# Replacements in an antibody Fv directed at a 2Fe-2S ferredoxin-type protein

Target, a 2Fe-2S ferredoxin-type domain-containing protein: MPTITAQGRTIDCESGANLRQVLLKNGIDLYNGGSTVINCRGIGTCGTCSVEIEGDVSEMDWREKARLSLPPHNPEKSRRLACQVRVLGDIRVTKHGGFWGQEDTVQWKPET

Starting Fv: VH: QVQLVQSGAEVKKPGASVKVSCKASGYTFDDYNINWVRQAPGQGLEWMGWIEPFNGKTDYAQKVQGRVTMTADTSTSTAYMDLRSLRSDDTAVYYCARENNSPDESGLDVWGQGTTVTVSS VL: DIVMTQTPLSLSVTPGQPASISCKSSQSPKYDFLVRLLYWYLQKPGQPPQLLIYELSKRFSGVPDRFSGSGSGTDFTLKISRVEAEDVGIYYCMQQWDTPDTFGQGTKVEIK

Modelled complex:
């Protein structure tokens, strides 16, 4: 079973599991500030579930590529939208600061 | 097999409330959102709102805001829609539908059989 | 709210002939890629709706290849290349790019 390391937690999931769902069901603070309350519920349009991922995950699809290419996101940064990610192997997740997770600042790391 | 089974038909008077249940089977209930859609006799489909079962978060159509409460019980894999202060124009078939938001496939991919609610004096 | 306007509202087709249903949104989505959050549902007589086309043009599992969806901007089309008796029912478009989700008013397809 793939293992997710996020915000000081180690979480097992099924291969192919949706990352947003796994993180939220396990109490991980995936959203920053007001986006905790106001988001697209995993449709992939708002860009607020962005994280940085190390490890084996699904390739980006059209929604994710398009949204991450638009402000406030910078397409040159290696971000993923958790709602559009399937977990394929062991991964480590970092959340960045800002309403969308768009900043270089770190909100939390895999270990903390 | 993936299935949504709804509670039976209801006849109500104006001013009453109705609570429709939607029991899920064949999938992990709290991995998918549930939408409610109604259809008045001879009319089209009208979206009413959605619920995220794992956290209880909802969003409602403005037309029913203040009169509707959507809930989910993850221990019984059942969603509920409670509509209060019923009027004759609330007469409709009420559907629950599973919302798939995955990157591979999306949309309201599984629908309940519908629950007829009749509001008459 | 985005209004989805379908034309025609009723369509009578000789078996084996093509059918085309138009769906027009009252406004464009904020970003062009969001038009892919357009869906088609079919409600056969006496049945609940069923998903037919997702993400503008993708056929749902089990849907025959005689169904195709397309569109851009505010203009969307569902085509049936050869109408069969089992295709009778009411077709609805739905947009999911802007809250609230909204359906078109429906197009009834009948066999002549």
């Amino acid at each position: 079973m793939p293992t997710i390391t996020a915000q000081g937690r180690t979480i097992d999931c099924e291969s192919g599991a949706n990352l947003r769902q796994v993180l939220l069901k396990n109490g991980i603070d995936l959203y920053n500030g007001g986006s905790t309350v106001i988001n697209c519920r995993g449709i992939g349009t708002c860009g607020t579930c962005s994280v940085e991922i190390e490890g084996d995950v699904s390739e980006m699809d059209w929604r994710e590529k398009a949204r991450l290419s638009l402000p406030p996101h910078n397409p040159e940064k290696s971000r993923r939208l958790a709602c559009q990610v399937r977990v394929l192997g062991d991964i480590r997740v970092t959340k960045h600061g800002g309403f969308w997770g768009q900043e270089d600042t770190v909100q939390w790391k895999p270990e903390t | 097999q993936v299935q949504l089974v709804q509670s039976g038909a209801e006849v109500k008077k104006p001013g009453a409330s109705v609570k429709v249940s939607c029991k899920a089977s064949g999938y992990t209930f709290d991995d998918y959102n549930i939408n409610w859609v109604r259809q008045a006799p001879g009319q089209g489909l009208e979206w009413m709102g959605w619920i995220e079962p794992f956290n209880g978060k909802t969003d409602y159509a403005q037309k029913v805001q203040g009169r509707v409460t959507m809930t989910a019980d993850t221990s019984t894999s059942t969603a509920y829609m409670d509509l209060r202060s019923l009027r004759s124009d609330d007469t409709a078939v009420y559907y629950c539908a599973r919302e798939n938001n995955s990157p591979d496939e999306s949309g309201l991919d599984v629908w309940g059989q519908g629950t007829t609610v009749t509001v008459s004096s | 709210d985005i209004v989805m306007t379908q034309t025609p509202l009723s369509l009578s087709v000789t078996p084996g002939q093509p059918a085309s249903i138009s769906c027009k949104s009252s406004q464009s989505p904020k970003y062009d890629f969001l038009v892919r959050l357009l869906y088609w549902y079919l409600q056969k007589p006496g049945q609940p709706p069923q998903l037919l086309i997702y993400e503008l043009s993708k056929r749902f599992s089990g849907v025959p290849d005689r169904f195709s969806g397309s569109g851009s901007g505010t203009d969307f089309t569902l085509k049936i290349s050869r109408v069969e008796a089992e295709d009778v029912g009411i077709y609805y478009c739905m947009q999911q790019w802007d809250t609230p989700d909204t359906f078109g008013q429906g197009t009834k397809v009948e066999i002549k």

The site combined basic target residues (Arg20, Lys25, Arg41, Arg63, Arg86) with nonpolar surfaces at Leu24, Ile43, Trp62 and Leu70. Binder residues are marked HC (heavy chain) or LC (light chain) and numbered sequentially along each chain; unmarked residues are the target's. All structures and binding outcomes were predicted computationally, and none was measured experimentally.

## LC Arg36Val

LC Arg36, in CDR-L1, rested against Trp62. With valine there, the mutant ranked worse than the starting design. Valine kept no stable target contact, and the HC Asp104 salt bridge to Arg86 disappeared. Its branched side chain may have disturbed the loop's conformation.

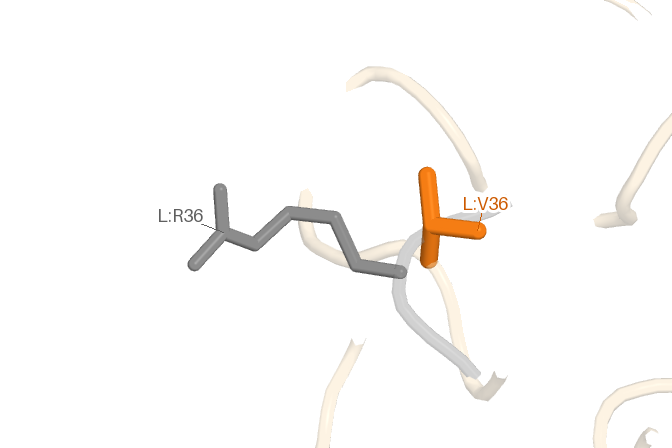
LC Arg36Val, with the old binder overlaid on the new pose, the old side chain gray and the new one orange; target residues, blue in close-ups, are too distant to appear. In every panel, a dashed line is a polar contact in that particular model; the description keeps to bonds found in a majority of the models.

## HC Glu99Tyr + HC Asn101Glu

In CDR-H3, HC Glu99 formed a salt bridge with Arg41, while HC Asn101 hydrogen-bonded to that residue's backbone and touched Gly42 and Ile43. Predicted binding was far weaker. The mutant could not be placed reliably on the target, possibly because the pair disrupted recognition of the Arg41 loop.

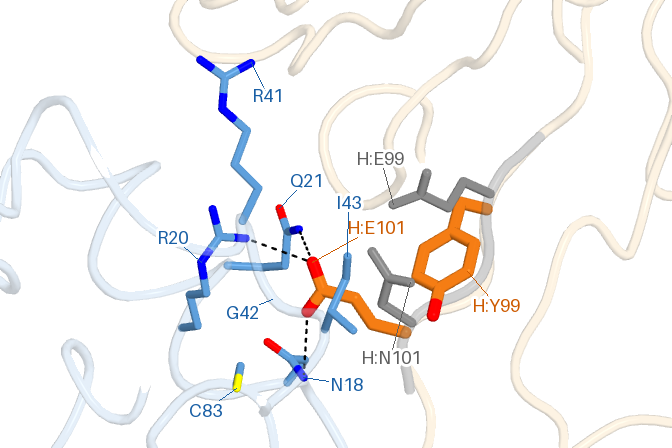
HC Glu99Tyr + HC Asn101Glu, with target Arg41, Gly42 and Ile43.

## HC Asp30Trp + LC Glu55Trp

HC Asp30 (CDR-H1) paired with Lys25, and LC Glu55 (CDR-L2) paired with Arg63 and hydrogen-bonded to Trp62. Predicted affinity decreased. The tryptophans lay against the same partners and new backbone hydrogen bonds formed, but these apparently did not make up for the lost charge pairing.

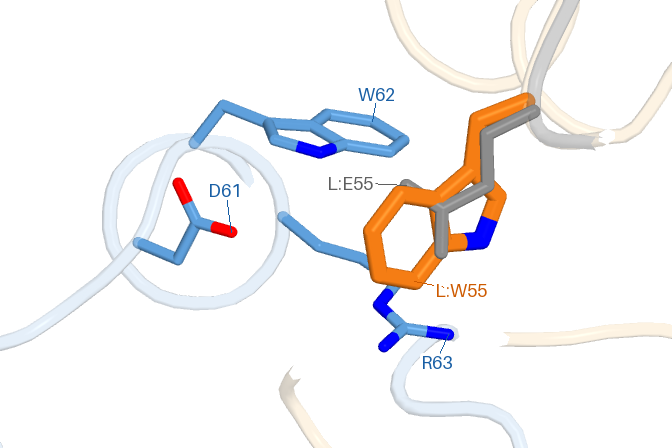
LC Glu55Trp, with target Asp61, Trp62 and Arg63.

## LC Lys58Ile

LC Lys58, in CDR-L2, only grazed Asp61 and Trp62. The ranking hardly moved. Isoleucine made no persistent contact, consistent with a peripheral position that contributed little.

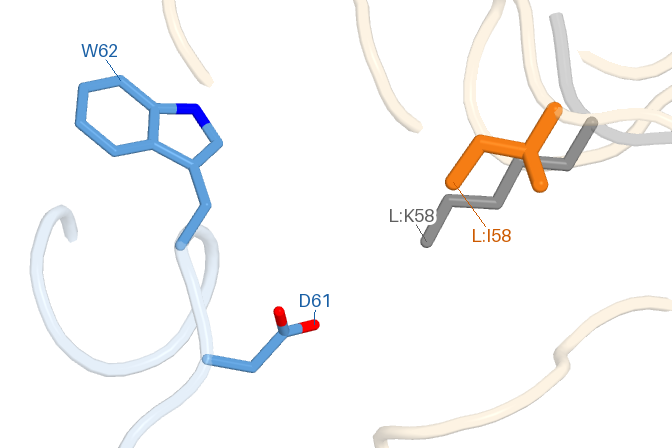
LC Lys58Ile, with target Asp61 and Trp62.

## LC Arg36Phe

An aromatic ring replaced the LC arginine lying against Trp62. Predicted binding was about the same. Phenylalanine touched both Trp62 and Arg63, but HC Ser106 lost its hydrogen bond to Arg63 and LC Glu55 its packing against Trp62, so gains and losses may have cancelled.

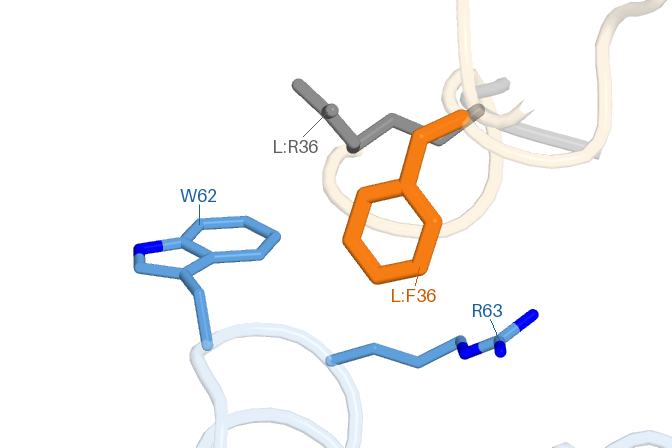
LC Arg36Phe, with target Trp62 and Arg63.

## HC Glu52Asp + LC Arg36Lys

HC Glu52, in CDR-H2, formed a salt bridge with Arg20 and touched Arg41, while LC Arg36 met Trp62. Both replacements preserved charge. The mutant ranked far worse and gave no dependable binding geometry. The shorter aspartate may have failed to reach Arg20, although this mutant alone could not separate the replacements.

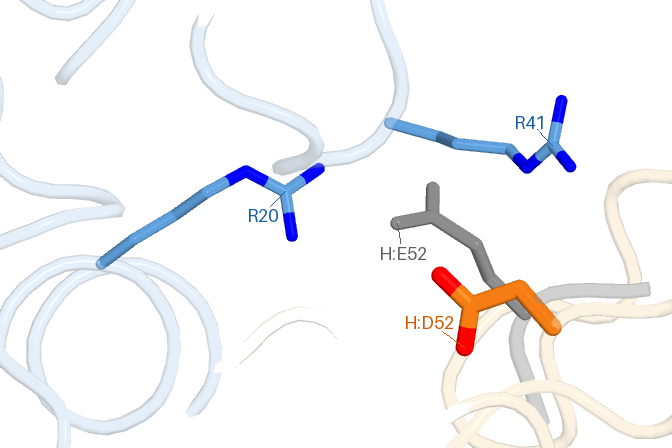
HC Glu52Asp, with target Arg20 and Arg41.

## HC Asn33Asp

HC Asn33, in CDR-H1, made marginal contact with Arg41. Predicted affinity was essentially unchanged. Aspartate gained a salt bridge to Arg41 as LC Asp101 lost its own, suggesting that one acidic partner had simply displaced another.

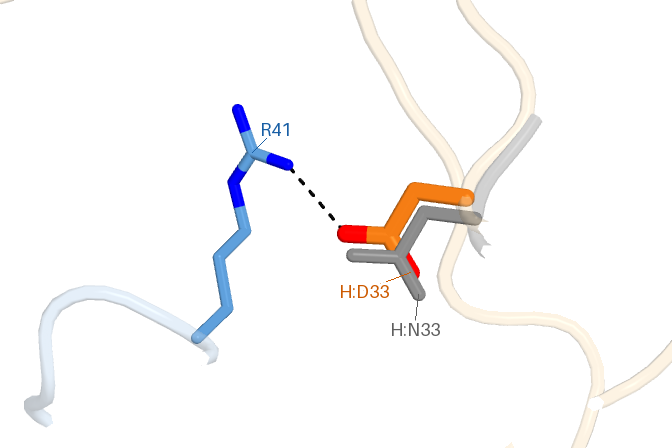
HC Asn33Asp, with target Arg41.

## LC Phe33Leu

LC Phe33, in CDR-L1, covered Trp62, Ala66, Arg67 and Leu70. Predicted affinity decreased sharply with leucine. Of those contacts only Ala66 remained, and neighboring LC Leu34 lost Thr45. The smaller side chain probably could not span this largely helical patch as the flat ring had.

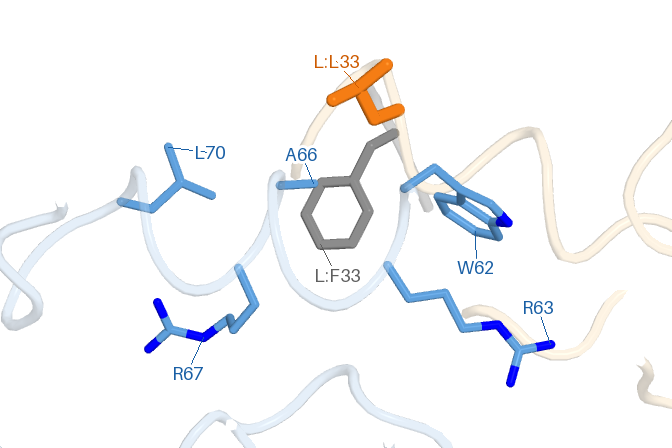
LC Phe33Leu, with target Trp62, Ala66, Arg67 and Leu70.

## HC Trp50Tyr + LC Gln96His

HC Trp50 (CDR-H2) lay against Arg41, and LC Gln96 (CDR-L3) against Ile43. This mutant ranked better and succeeded the starting design as the running best. Both new residues kept the same partners, and HC Ser106 lost its hydrogen bond to Arg63. The contacts did not explain the gain, and neither replacement could be credited alone.

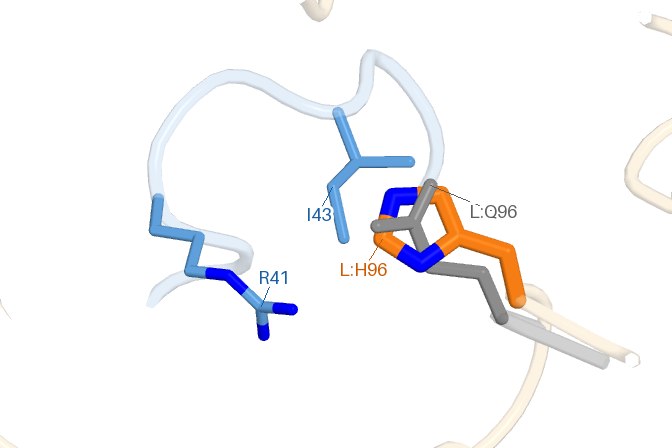
LC Gln96His, with target Arg41 and Ile43.

## LC Arg36Lys

Lysine again replaced the LC arginine beside Trp62, this time alone. Predicted binding was comparable to that of the running best, and the Trp62 contact persisted. This pointed toward HC Glu52Asp as the cause of the earlier pair's decline, although the background now differed.

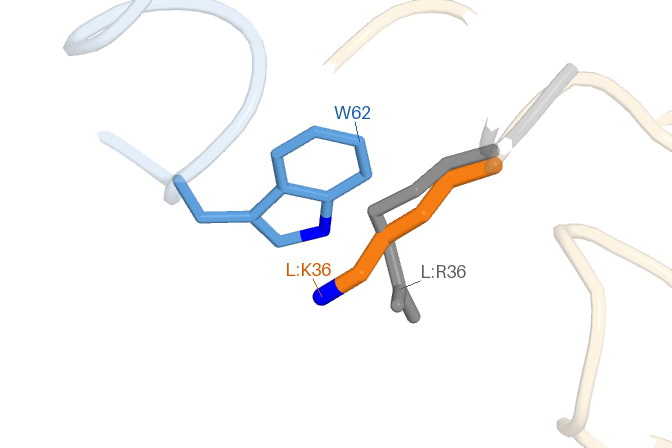
LC Arg36Lys, with target Trp62.

## LC His96Asp

LC His96 was in contact with Ile43. With aspartate, predicted binding became much weaker. The new residue left Ile43 for a salt bridge with Arg41, while hydrogen bonds from HC Asn33 to Arg41 and from HC Asn101 to Gln84 were lost. A charge beside nonpolar Ile43 probably cost more than the ion pair returned.

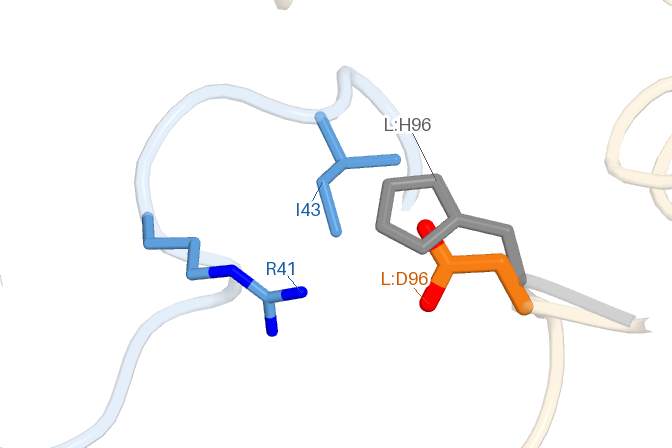
LC His96Asp, with target Arg41 and Ile43.

## LC Tyr31Pro + LC Leu34Trp

In CDR-L1, LC Tyr31 touched Leu70 and LC Leu34 touched Thr45. The mutant ranked about level with the running best. Both contacts survived, and tryptophan also reached Trp62, Arg63 and Arg67. However, LC Phe33 lost Trp62 and Arg67, so the packing seemed mostly to have been redistributed.

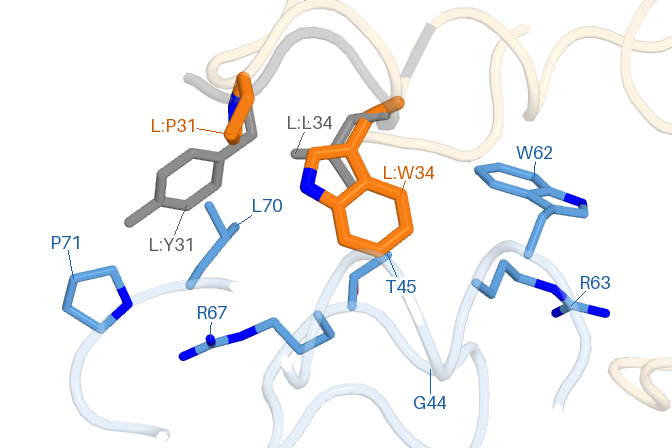
LC Tyr31Pro + LC Leu34Trp, with target Thr45, Trp62, Arg63, Arg67 and Leu70.

## LC Arg36Gly

This replacement removed the LC side chain that leaned on Trp62. Predicted affinity increased, and the mutant became the running best. Glycine scarcely reached Trp62, so direct contacts did not account for the gain. With lysine and phenylalanine neutral and valine unfavorable, backbone freedom may have mattered more than packing: glycine allows the most, and β-branched valine the least of these.

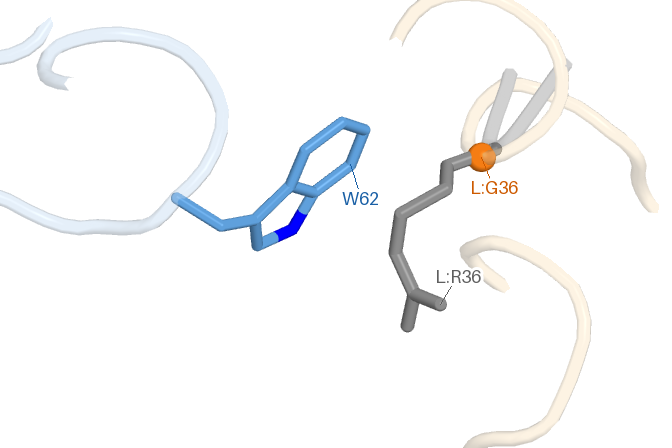
LC Arg36Gly, with target Trp62.

## HC Ser102Tyr + HC Asp104Glu

In CDR-H3, HC Ser102 made a backbone hydrogen bond to Arg63, and HC Asp104 a salt bridge to Arg86. Predicted binding was stronger, and both replacements were carried forward. The existing interactions held, tyrosine added packing against Asn18, and HC Pro103 reached Asp61. The broader contact surface may have helped, though neither replacement was tested separately.

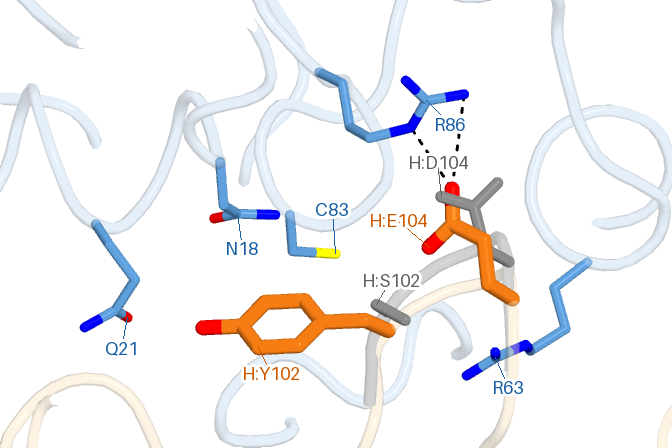
HC Ser102Tyr + HC Asp104Glu, with target Asn18, Arg63 and Arg86.

## HC Tyr102Glu + LC His96Gln

HC Tyr102 contacted Asn18 and Arg63, while LC His96, here returned to its original glutamine, touched Ile43. The mutant ranked far worse. Glutamate hydrogen-bonded to Asn18 and paired with Arg86, but the backbone bonds from HC positions 101 and 102 to Arg63 vanished. Glutamine still met Ile43. The new charge may have drawn CDR-H3 out of position, although the reversion could also have contributed.

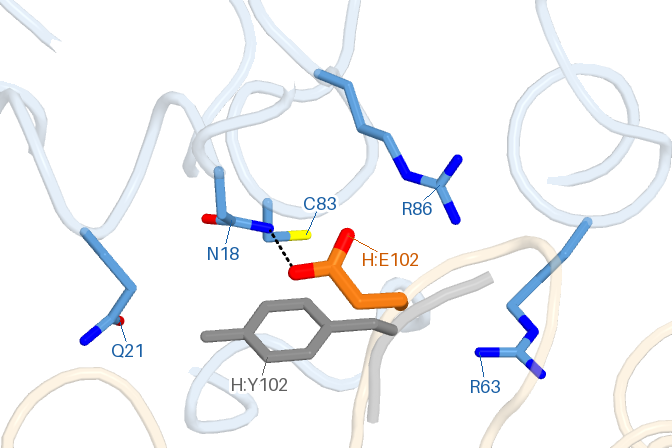
HC Tyr102Glu, with target Asn18, Arg63 and Arg86.

## LC Phe33Gly + LC Thr99Lys

LC Phe33 spanned the patch from Trp62 to Leu70, and LC Thr99 (CDR-L3) hydrogen-bonded to Arg41. A large decrease in predicted affinity followed. Glycine only brushed Trp62, lysine found no lasting partner, and LC Leu37 and LC Glu55 lost their packing against Trp62. Removal of the ring was a likely cause, given LC Phe33Leu, and a positive charge near Arg41 may have added to it.

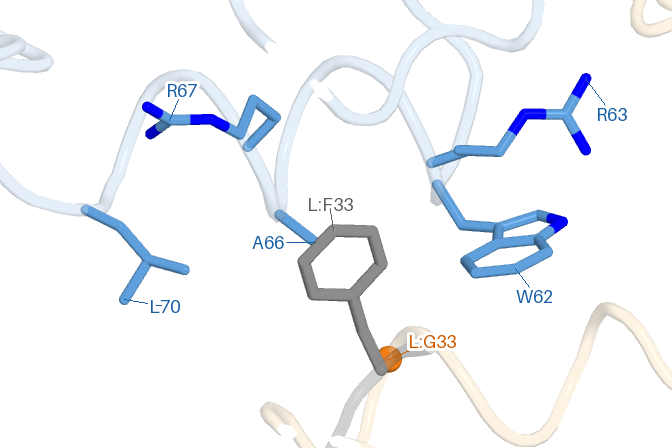
LC Phe33Gly, with target Trp62, Ala66, Arg67 and Leu70.

## HC Pro103Tyr + LC Thr99Glu

HC Pro103, in CDR-H3, sat against Asp61 and Gln84, while LC Thr99 hydrogen-bonded to Arg41. Predicted binding was weaker. Glutamate formed a salt bridge with Arg41, but tyrosine moved to Asn18 and HC Asn101 lost its backbone bond to Arg63. Losing proline's rigidity may have reshaped the loop, though the two effects were not separated.

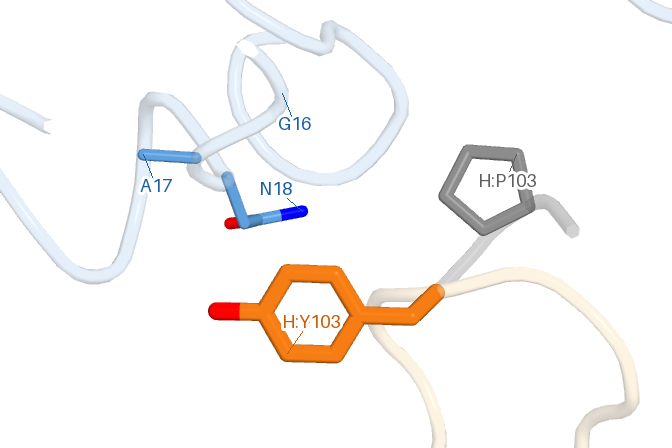
HC Pro103Tyr, with the old binder overlaid on the new pose, and target Gly16, Ala17 and Asn18.

## HC Trp50Tyr + HC Ser102Tyr + HC Asp104Glu + LC Arg36Gly + LC Gln96His

The best design overall carried these five replacements. It ranked far better than the starting Fv, and its interface was predicted with confidence.

Final Fv: VH: QVQLVQSGAEVKKPGASVKVSCKASGYTFDDYNINWVRQAPGQGLEWMGYIEPFNGKTDYAQKVQGRVTMTADTSTSTAYMDLRSLRSDDTAVYYCARENNYPEESGLDVWGQGTTVTVSS VL: DIVMTQTPLSLSVTPGQPASISCKSSQSPKYDFLVGLLYWYLQKPGQPPQLLIYELSKRFSGVPDRFSGSGSGTDFTLKISRVEAEDVGIYYCMQHWDTPDTFGQGTKVEIK

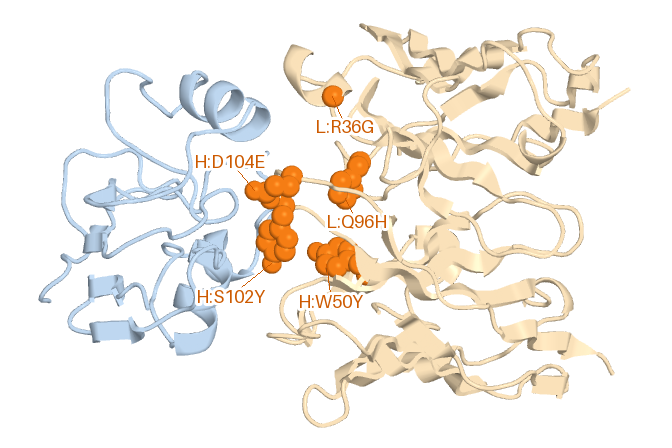
The final complex, with the target pale blue, the binder pale orange and the side chains that differ from the start as orange spheres.

## What the predictions favored

The predictions favored acidic side chains facing the target's basic residues: HC Asp30 and HC Asp31 at Lys25, HC Glu52 at Arg20, HC Glu99 and LC Asp101 at Arg41, LC Glu55 at Arg63, and HC Glu104 at Arg86. The clearest packing preference was for an aromatic ring at LC position 33, across Trp62, Ala66, Arg67 and Leu70. Nearby, LC position 36 did best as glycine. HC Tyr50 with LC His96, against Arg41 and Ile43, was favored as a pair, as was HC Tyr102 with HC Glu104 on either side of HC Pro103.

Extra acids were not rewarded even when they formed salt bridges, and aspartate beside Ile43 was strongly disfavored. The predictions also argued against shrinking LC Phe33 or placing valine at LC position 36. Less certainly, because the evidence came from paired replacements, they disfavored exchanging salt-bridging acids for aromatics, shortening HC Glu52 and replacing HC Pro103.